A minibinder against a Desulfovibrionaceae thioesterase superfamily protein

The binder covers a largely hydrophobic patch of strands and neighbouring loops on its target, a thioesterase superfamily protein from Desulfovibrionaceae. All structures and binding effects here are inferred by computation, not observed.

Target sequence: MDSNGVKELLGRRNNFANHAGVEMISVSPGAAVCRLAVGDEHLNPFGTVNAGAIYTLAETAFGAAANGHGNVTLAVNLSIAYLKPATGKLLTAKALELSAGGHMATYSVRVTDETGALVADVQAMGYRTKIPLEEV

Starting binder, 66 residues: SGLADAIAEAIRNLRAIGFSDEQIADILRQALEEAENNEGGEEPEDVFERAVDRLVIQYRIGKDVR

Predicted structure:
């Protein structure tokens, strides 16, 4: 499955991310960009973006980048650092594959606000399979 | 050898991603059985590796890929 097919499939099937309002902007092998337009439903009691919403955005970008090769890649772990309160109206997550061995691959996801300021940083590891996405 | 190397690599990877020894043994048994029963002329290590991938998916997300 090519990256356009991956983007369509993940965009259709990712019910929680879709419910949260995460938009998949681009998908290619080992790279993805996702975006979240901030609404009131995303805010914590202090009026900044809920940490779980930021994680969902970043995780969605990771999943798109990892599966962007067209085969199933399973999340093994993700570690997120929240670096700055998100007080703006738009968050962008950019995921990039940093290394890939036979089955293990590592990813970076950077979450920025509309000014380009770094809001959160994710390091992730995936288990790569050779099973095409359309077979699951 | 190709198959022996594939087995060793599978054990290392499955441990690294948190599978128990019992789960690893179950995966290896099924994948080796599939490689042994292969009649399609495909290399045994390729059959084995594909079977491992299907079983990992079944364990982690509960989907049947076969």
């Amino acid at each position: 499955m090519d990256s356009n097919g991956v983007k369509e499939l993940l965009g259709r099937r990712n019910n929680f991310a879709n419910h949260a309002g995460v938009e998949m902007i681009s998908v290619s092998p080992g790279a993805a960009v996702c975006r979240l337009a901030v609404g009131d439903e995303h805010l914590n009691p202090f009026g900044t973006v809920n940490a779980g919403a930021i994680y969902t955005l970043a995780e969605t970008a990771f999943g798109a980048a990892a599966n962007g090769h067209g085969n199933v890649t399973l999340a093994v772990n993700l570690s997120i650092a929240y670096l700055k309160p998100a007080t703006g109206k738009l968050l962008t997550a950019k995921a990039l594959e940093l290394s890939a061995g036979g089955h293990m691959a590592t990813y970076s996801v950077r979450v920025t606000d509309e000014t380009g300021a770094l809001v959160a940083d994710v390091q992730a590891m995936g288990y790569r399979t050779k099973i095409p996405l359309e077979e699951v | 050898s190709g198959l022996a190397d594939a087995i060793a690599e599978a054990i290392r990877n499955l441990r690294a991603i948190g599978f128990s020894d019992e789960q690893i043994a179950d995966i290896l048994r099924q994948a080796l059985e599939e490689a042994e029963n292969n009649e399609g002329g495909e290399e045994p290590e390729d059959v084995f590796e594909r079977a491992v991938d299907r079983l990992v998916i079944q364990y982690r997300i509960g989907k049947d890929v076969r």

Binder helix 3 supplies most of the starting interface through Asp53, Val56, Ile57 and Arg60, joined by Ile17 in helix 1 and Lys63 in a loop. Each design is made from, and compared with, the best design so far.

1. Asp53His + Arg60Glu makes predicted binding much weaker. Binder Asp53 originally lies against target Thr129 and Ile131 and hydrogen-bonds to the Lys130 backbone, while binder Arg60 rests on target Leu74 and bonds to the Ala75 backbone. The variant cannot be placed reliably. Removing one charge and reversing the other may disrupt both bonds.

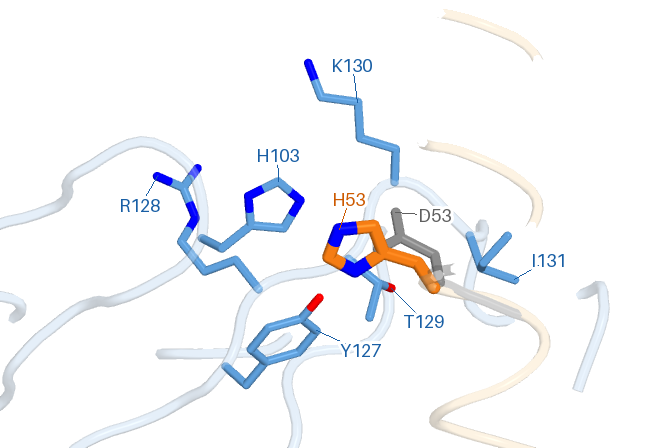
Asp53His laid onto the earlier pose, with the old side chain gray, the new one orange, and target residues including Thr129, Lys130 and Ile131 blue. These views use one predicted model apiece and draw its polar contacts as dashes; some don't hold up in repeat predictions, and the text doesn't count them.

2. With Ile57Trp + Arg60Pro, predicted binding is far weaker. Binder Ile57 sits among target Val72, Thr129, Ile131 and Val136, where tryptophan may be too bulky. Proline cannot make arginine's hydrogen bond and tends to break helices. No dependable pose emerges, and either edit could be responsible.

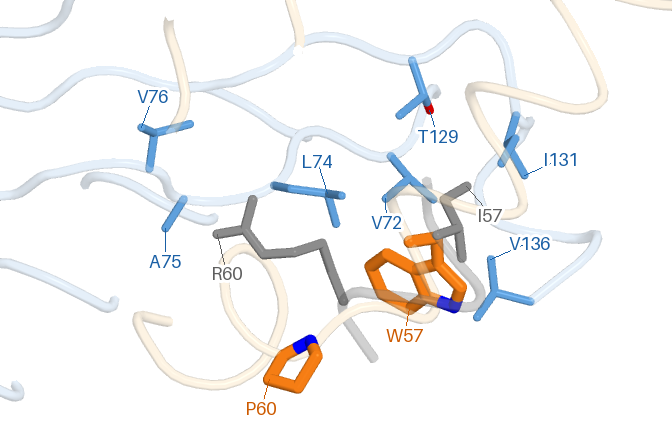
Ile57Trp + Arg60Pro, with target Val72, Leu74, Ala75, Ile131 and Val136.

3. Ile17Thr + Arg60Lys leaves predicted binding about the same and is not kept. Binder Thr17 retains target Val76 but loses isoleucine's contacts with Met104 and Tyr127. Binder Lys60 still touches target Leu74, without the Ala75 bond. Those lost contacts seem dispensable here, and lysine's long, positive side chain may preserve much of what arginine offers.

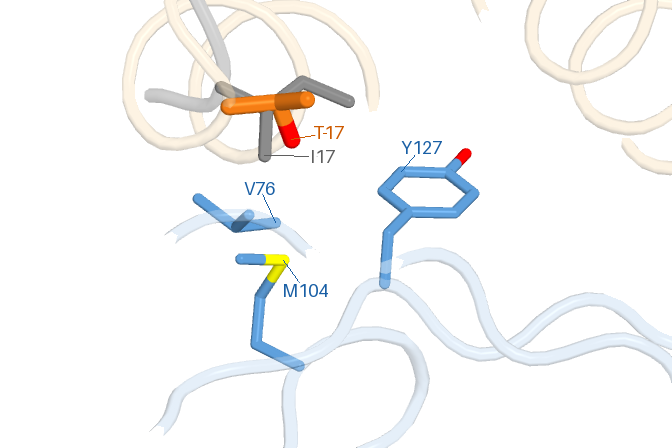
Ile17Thr, with target Val76, Met104 and Tyr127.

4. For Ile57Asn + Lys63Trp, predicted binding is much weaker. Asparagine brings a polar amide to the mostly nonpolar cluster around binder position 57, a plausible cost. The binder also gives up Lys63, which touches target Val136. The variant's placement is uncertain, and the two effects cannot be separated.

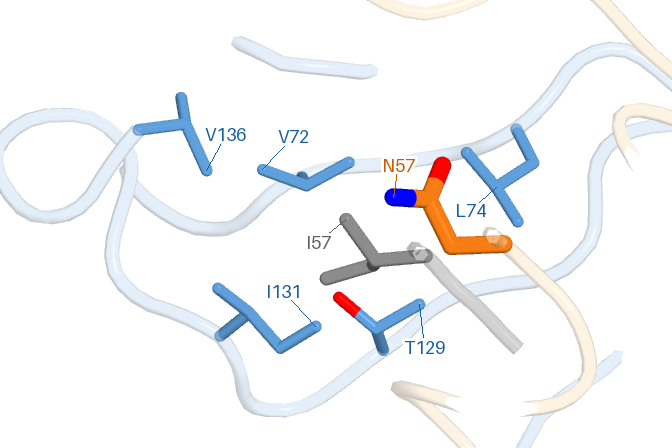
Ile57Asn, with target Val72, Thr129, Ile131 and Val136.

5. Asp53Gly + Arg60Asn weakens predicted binding. Glycine has no side chain to reach the target Lys130 backbone and may loosen helix 3, while asparagine probably lacks arginine's reach toward target Leu74 and Ala75. There is no trustworthy pose to confirm either explanation.

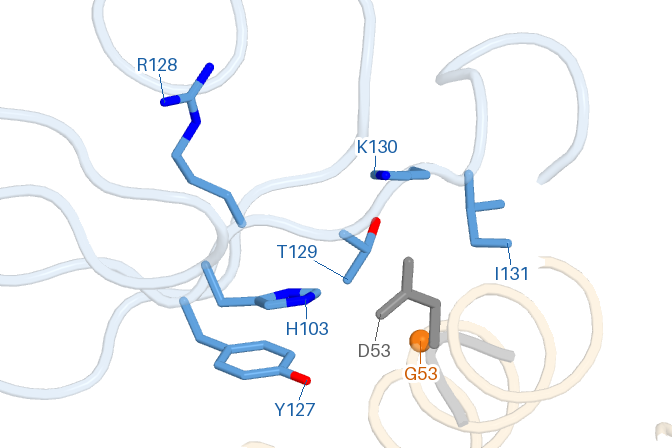
Asp53Gly, with target Thr129, Lys130 and Ile131.

6. Asp53Ile gives far weaker predicted binding. The binder has no well-defined position, and this time a single edit is responsible. Isoleucine could in principle touch target Thr129 and Ile131, but it cannot accept a hydrogen bond from the Lys130 backbone, suggesting that this site needs aspartate's polar tip.

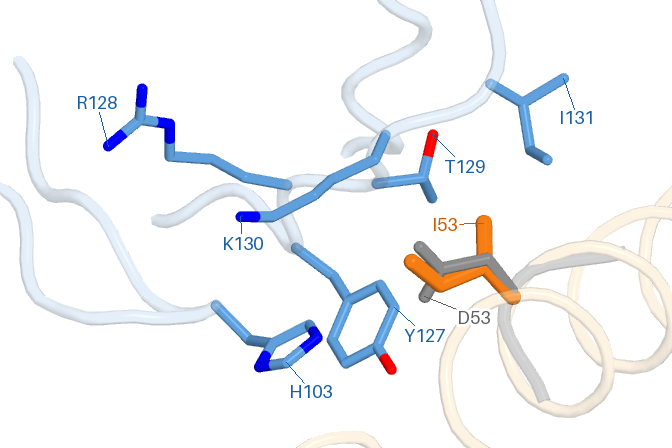
Asp53Ile laid onto the earlier pose, with target Thr129, Lys130 and Ile131.

7. After Asn38Ser, predicted binding is essentially unchanged. Neither small polar residue makes a lasting target contact from this binder loop, and the edit is not kept.

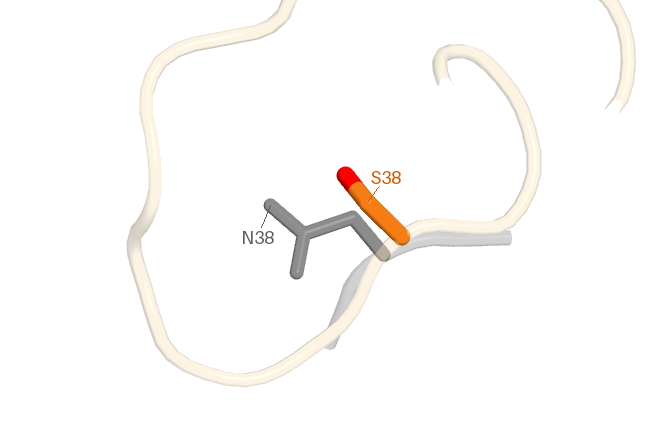
Asn38Ser, with no target residue near enough to draw.

8. Asn13Gln + Arg60Ile yields weaker predicted binding. In binder helix 1, Asn13 only grazes target His103, Met104 and Tyr127. The longer glutamine may crowd them, or isoleucine may lack the length and charge that suit position 60. The new contacts cannot be modelled reliably.

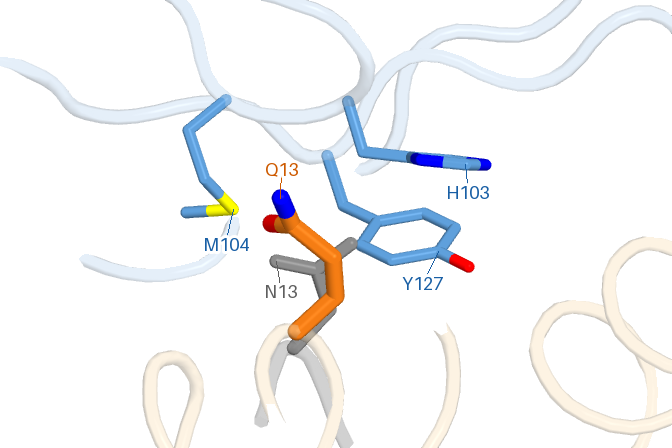
Asn13Gln, with target His103, Met104 and Tyr127.

9. With Val56Met, predicted binding is weaker. Binder Met56 keeps valine's contact with target Tyr127 and adds Leu74, which binder Ile57 now also touches. These gains do not explain the result, though ordering a flexible methionine may carry a cost. The starting binder remains the best design so far.

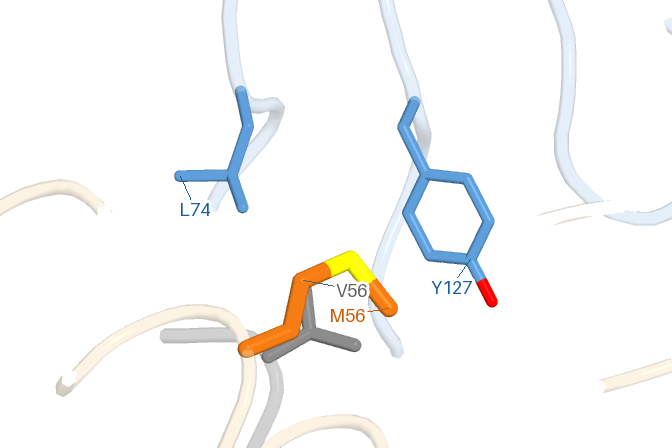
Val56Met, with target Leu74 and Tyr127.

10. Glu49Asp + Gln58Lys strengthens predicted binding, and both helix 3 edits are carried forward. Binder Glu49 has no persistent partner on the target, whereas Asp49 hydrogen-bonds to target His103. The shorter side chain may hold its carboxylate in a better place. Position 58 makes no steady contact before or after, but its contribution cannot be excluded.

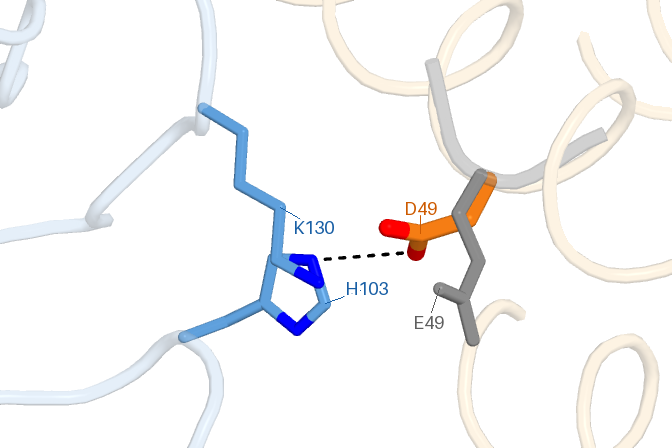
Glu49Asp, with target His103 and Lys130.

11. Val56Ile makes predicted binding stronger and is kept. Like valine, isoleucine leans on target Tyr127. That tyrosine gains a contact with binder Asn13 and a hydrogen bond with binder Asp53. Binder Ile61 now meets target Leu74, while binder Ile17 loses target Val76. Unlike methionine, isoleucine adds bulk while preserving valine's branching near the backbone, which may seat the helix better.

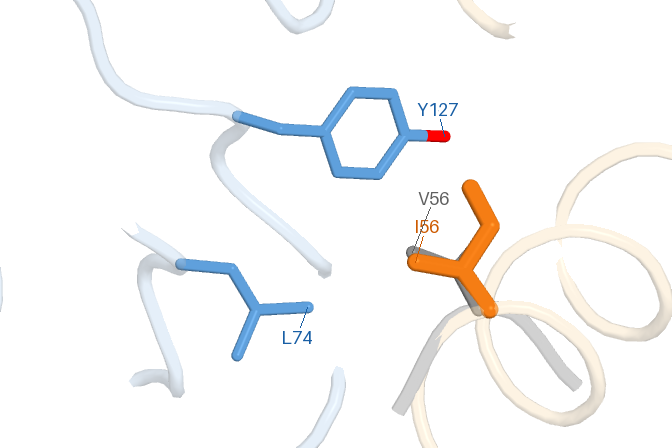
Val56Ile, with target Leu74 and Tyr127.

12. For Ile27Met + Ile61Leu, predicted binding is stronger, and both edits stay. Binder Ile61 touches target Leu74 and Val136, whereas Leu61 retains only Leu74. Position 27, in binder helix 2, has no regular target contact with either residue. The contacts do not account for the gain; better internal packing or helix stability from either edit might.

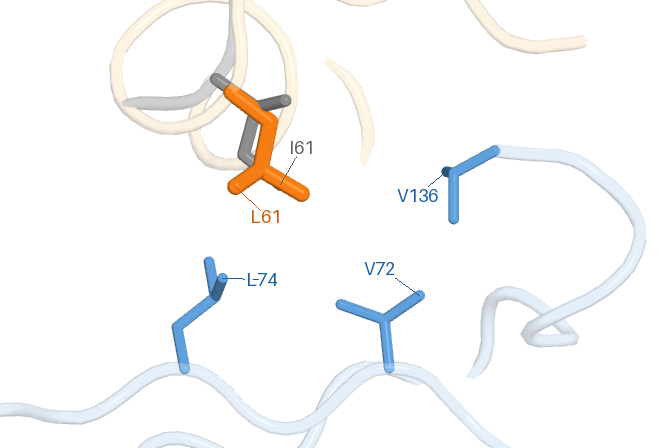
Ile61Leu, with target Val72, Leu74 and Val136.

13. Ile17Met gives stronger predicted binding and joins the best design so far. By this stage binder Ile17 rests only on target Tyr127, while methionine touches both Tyr127 and Val76. Its longer, flexible nonpolar chain appears to span these two strand residues.

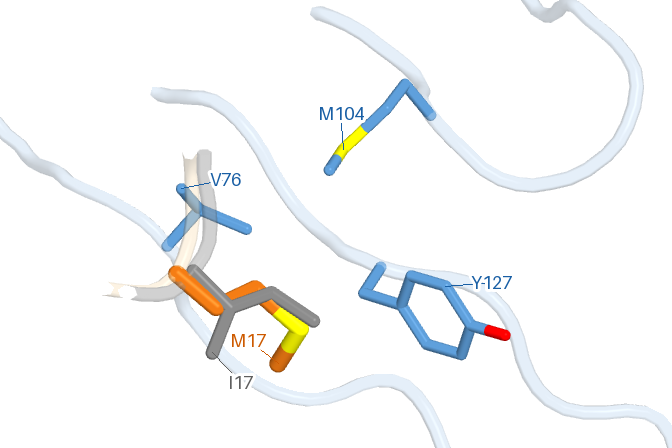
Ile17Met, with target Val76, Met104 and Tyr127.

14. With Val52Tyr + Leu61Tyr, predicted binding is much weaker, and neither edit is kept. Binder Val52 just brushes target Tyr127, and binder Leu61 sits against target Leu74. The variant finds no convincing placement, perhaps because one or both aromatic rings crowd helix 3 off the surface.

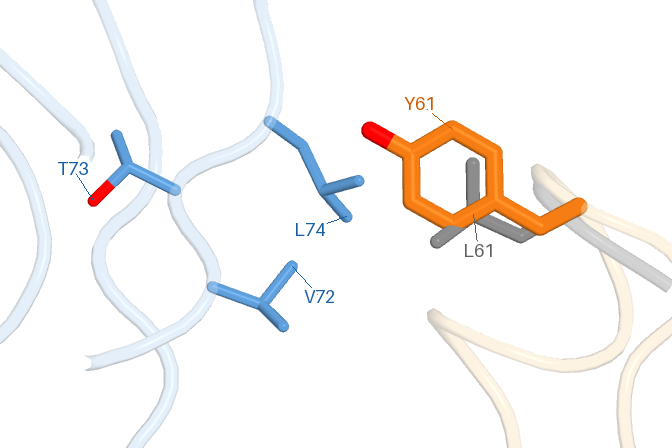
Leu61Tyr, with target Val72, Thr73 and Leu74.

15. Gly40Thr makes little difference to predicted binding and is set aside. This binder loop position has no sustained target contact as either glycine or threonine.

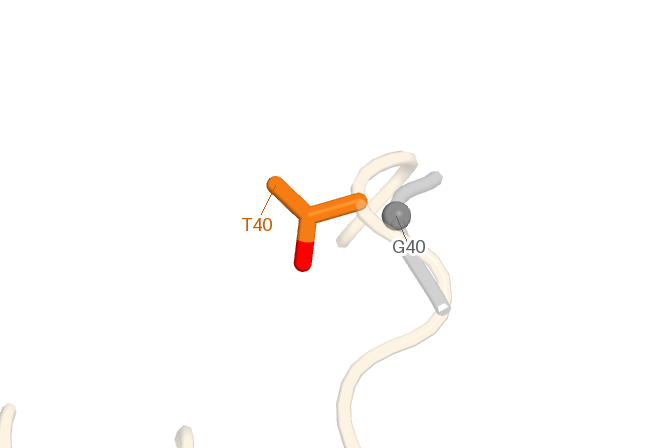
Gly40Thr, with no target residue close enough to show.

16. Val65Trp weakens predicted binding and is dropped. Val65, in the binder's terminal loop, touches target Ile131, whereas tryptophan holds no steady contact. The large ring may not fit where valine does.

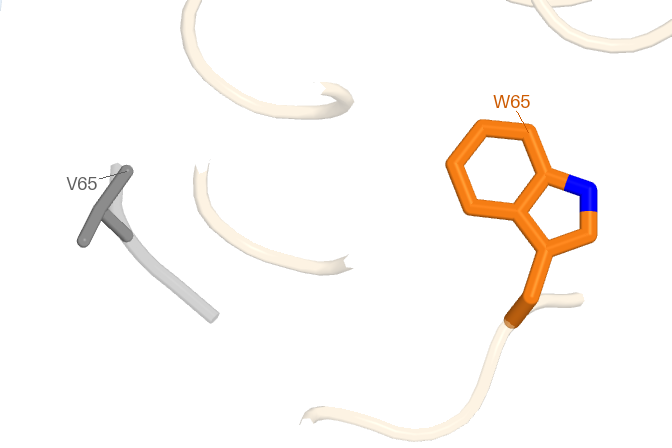
Val65Trp, with the old binder laid onto the new pose and no target residue near enough to draw.

The best design overall is design 13, which carries Ile17Met + Ile27Met + Glu49Asp + Val56Ile + Gln58Lys + Ile61Leu. Its predicted binding is far stronger than that of the starting binder, and its interface is modelled with confidence.

Final binder: SGLADAIAEAIRNLRAMGFSDEQIADMLRQALEEAENNEGGEEPEDVFDRAVDRLIIKYRLGKDVR

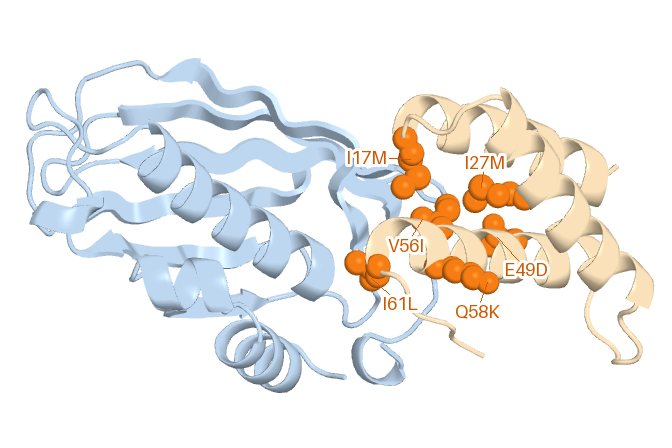
The whole final complex, with the target pale blue, the binder pale orange, and side chains that differ from the start as orange spheres.

Against this target, the predictions favor a helix that pairs short acidic side chains with medium-sized aliphatic ones. Binder Asp53 hydrogen-bonds to target Tyr127 and the Lys130 backbone, and every design that replaces it has weaker predicted binding. Binder Asp49 bonds to target His103 and, in the final model, forms a salt bridge with Lys130.

For the nonpolar surface, the favored binder places Ile56 on target Tyr127, Ile57 among target Val72, Thr129, Ile131 and Val136, and Met17 across target Val76 and Tyr127. Binder Asn13 meets target Met104 and Tyr127, binder Leu61 covers target Leu74, and binder Val65 touches target Ile131. Binder position 60 appears to suit a long, positive side chain, although it is never edited alone.

The predictions argue against removing the binder's aspartate at 53, or placing methionine at 56 or tryptophan at 65. Less directly, paired edits warn against polar or oversized residues at 57, tyrosines at 52 and 61, and acidic, short or helix-breaking residues at 60. Added contacts alone do not ensure stronger predicted binding; the shape of the side chain seems to matter too.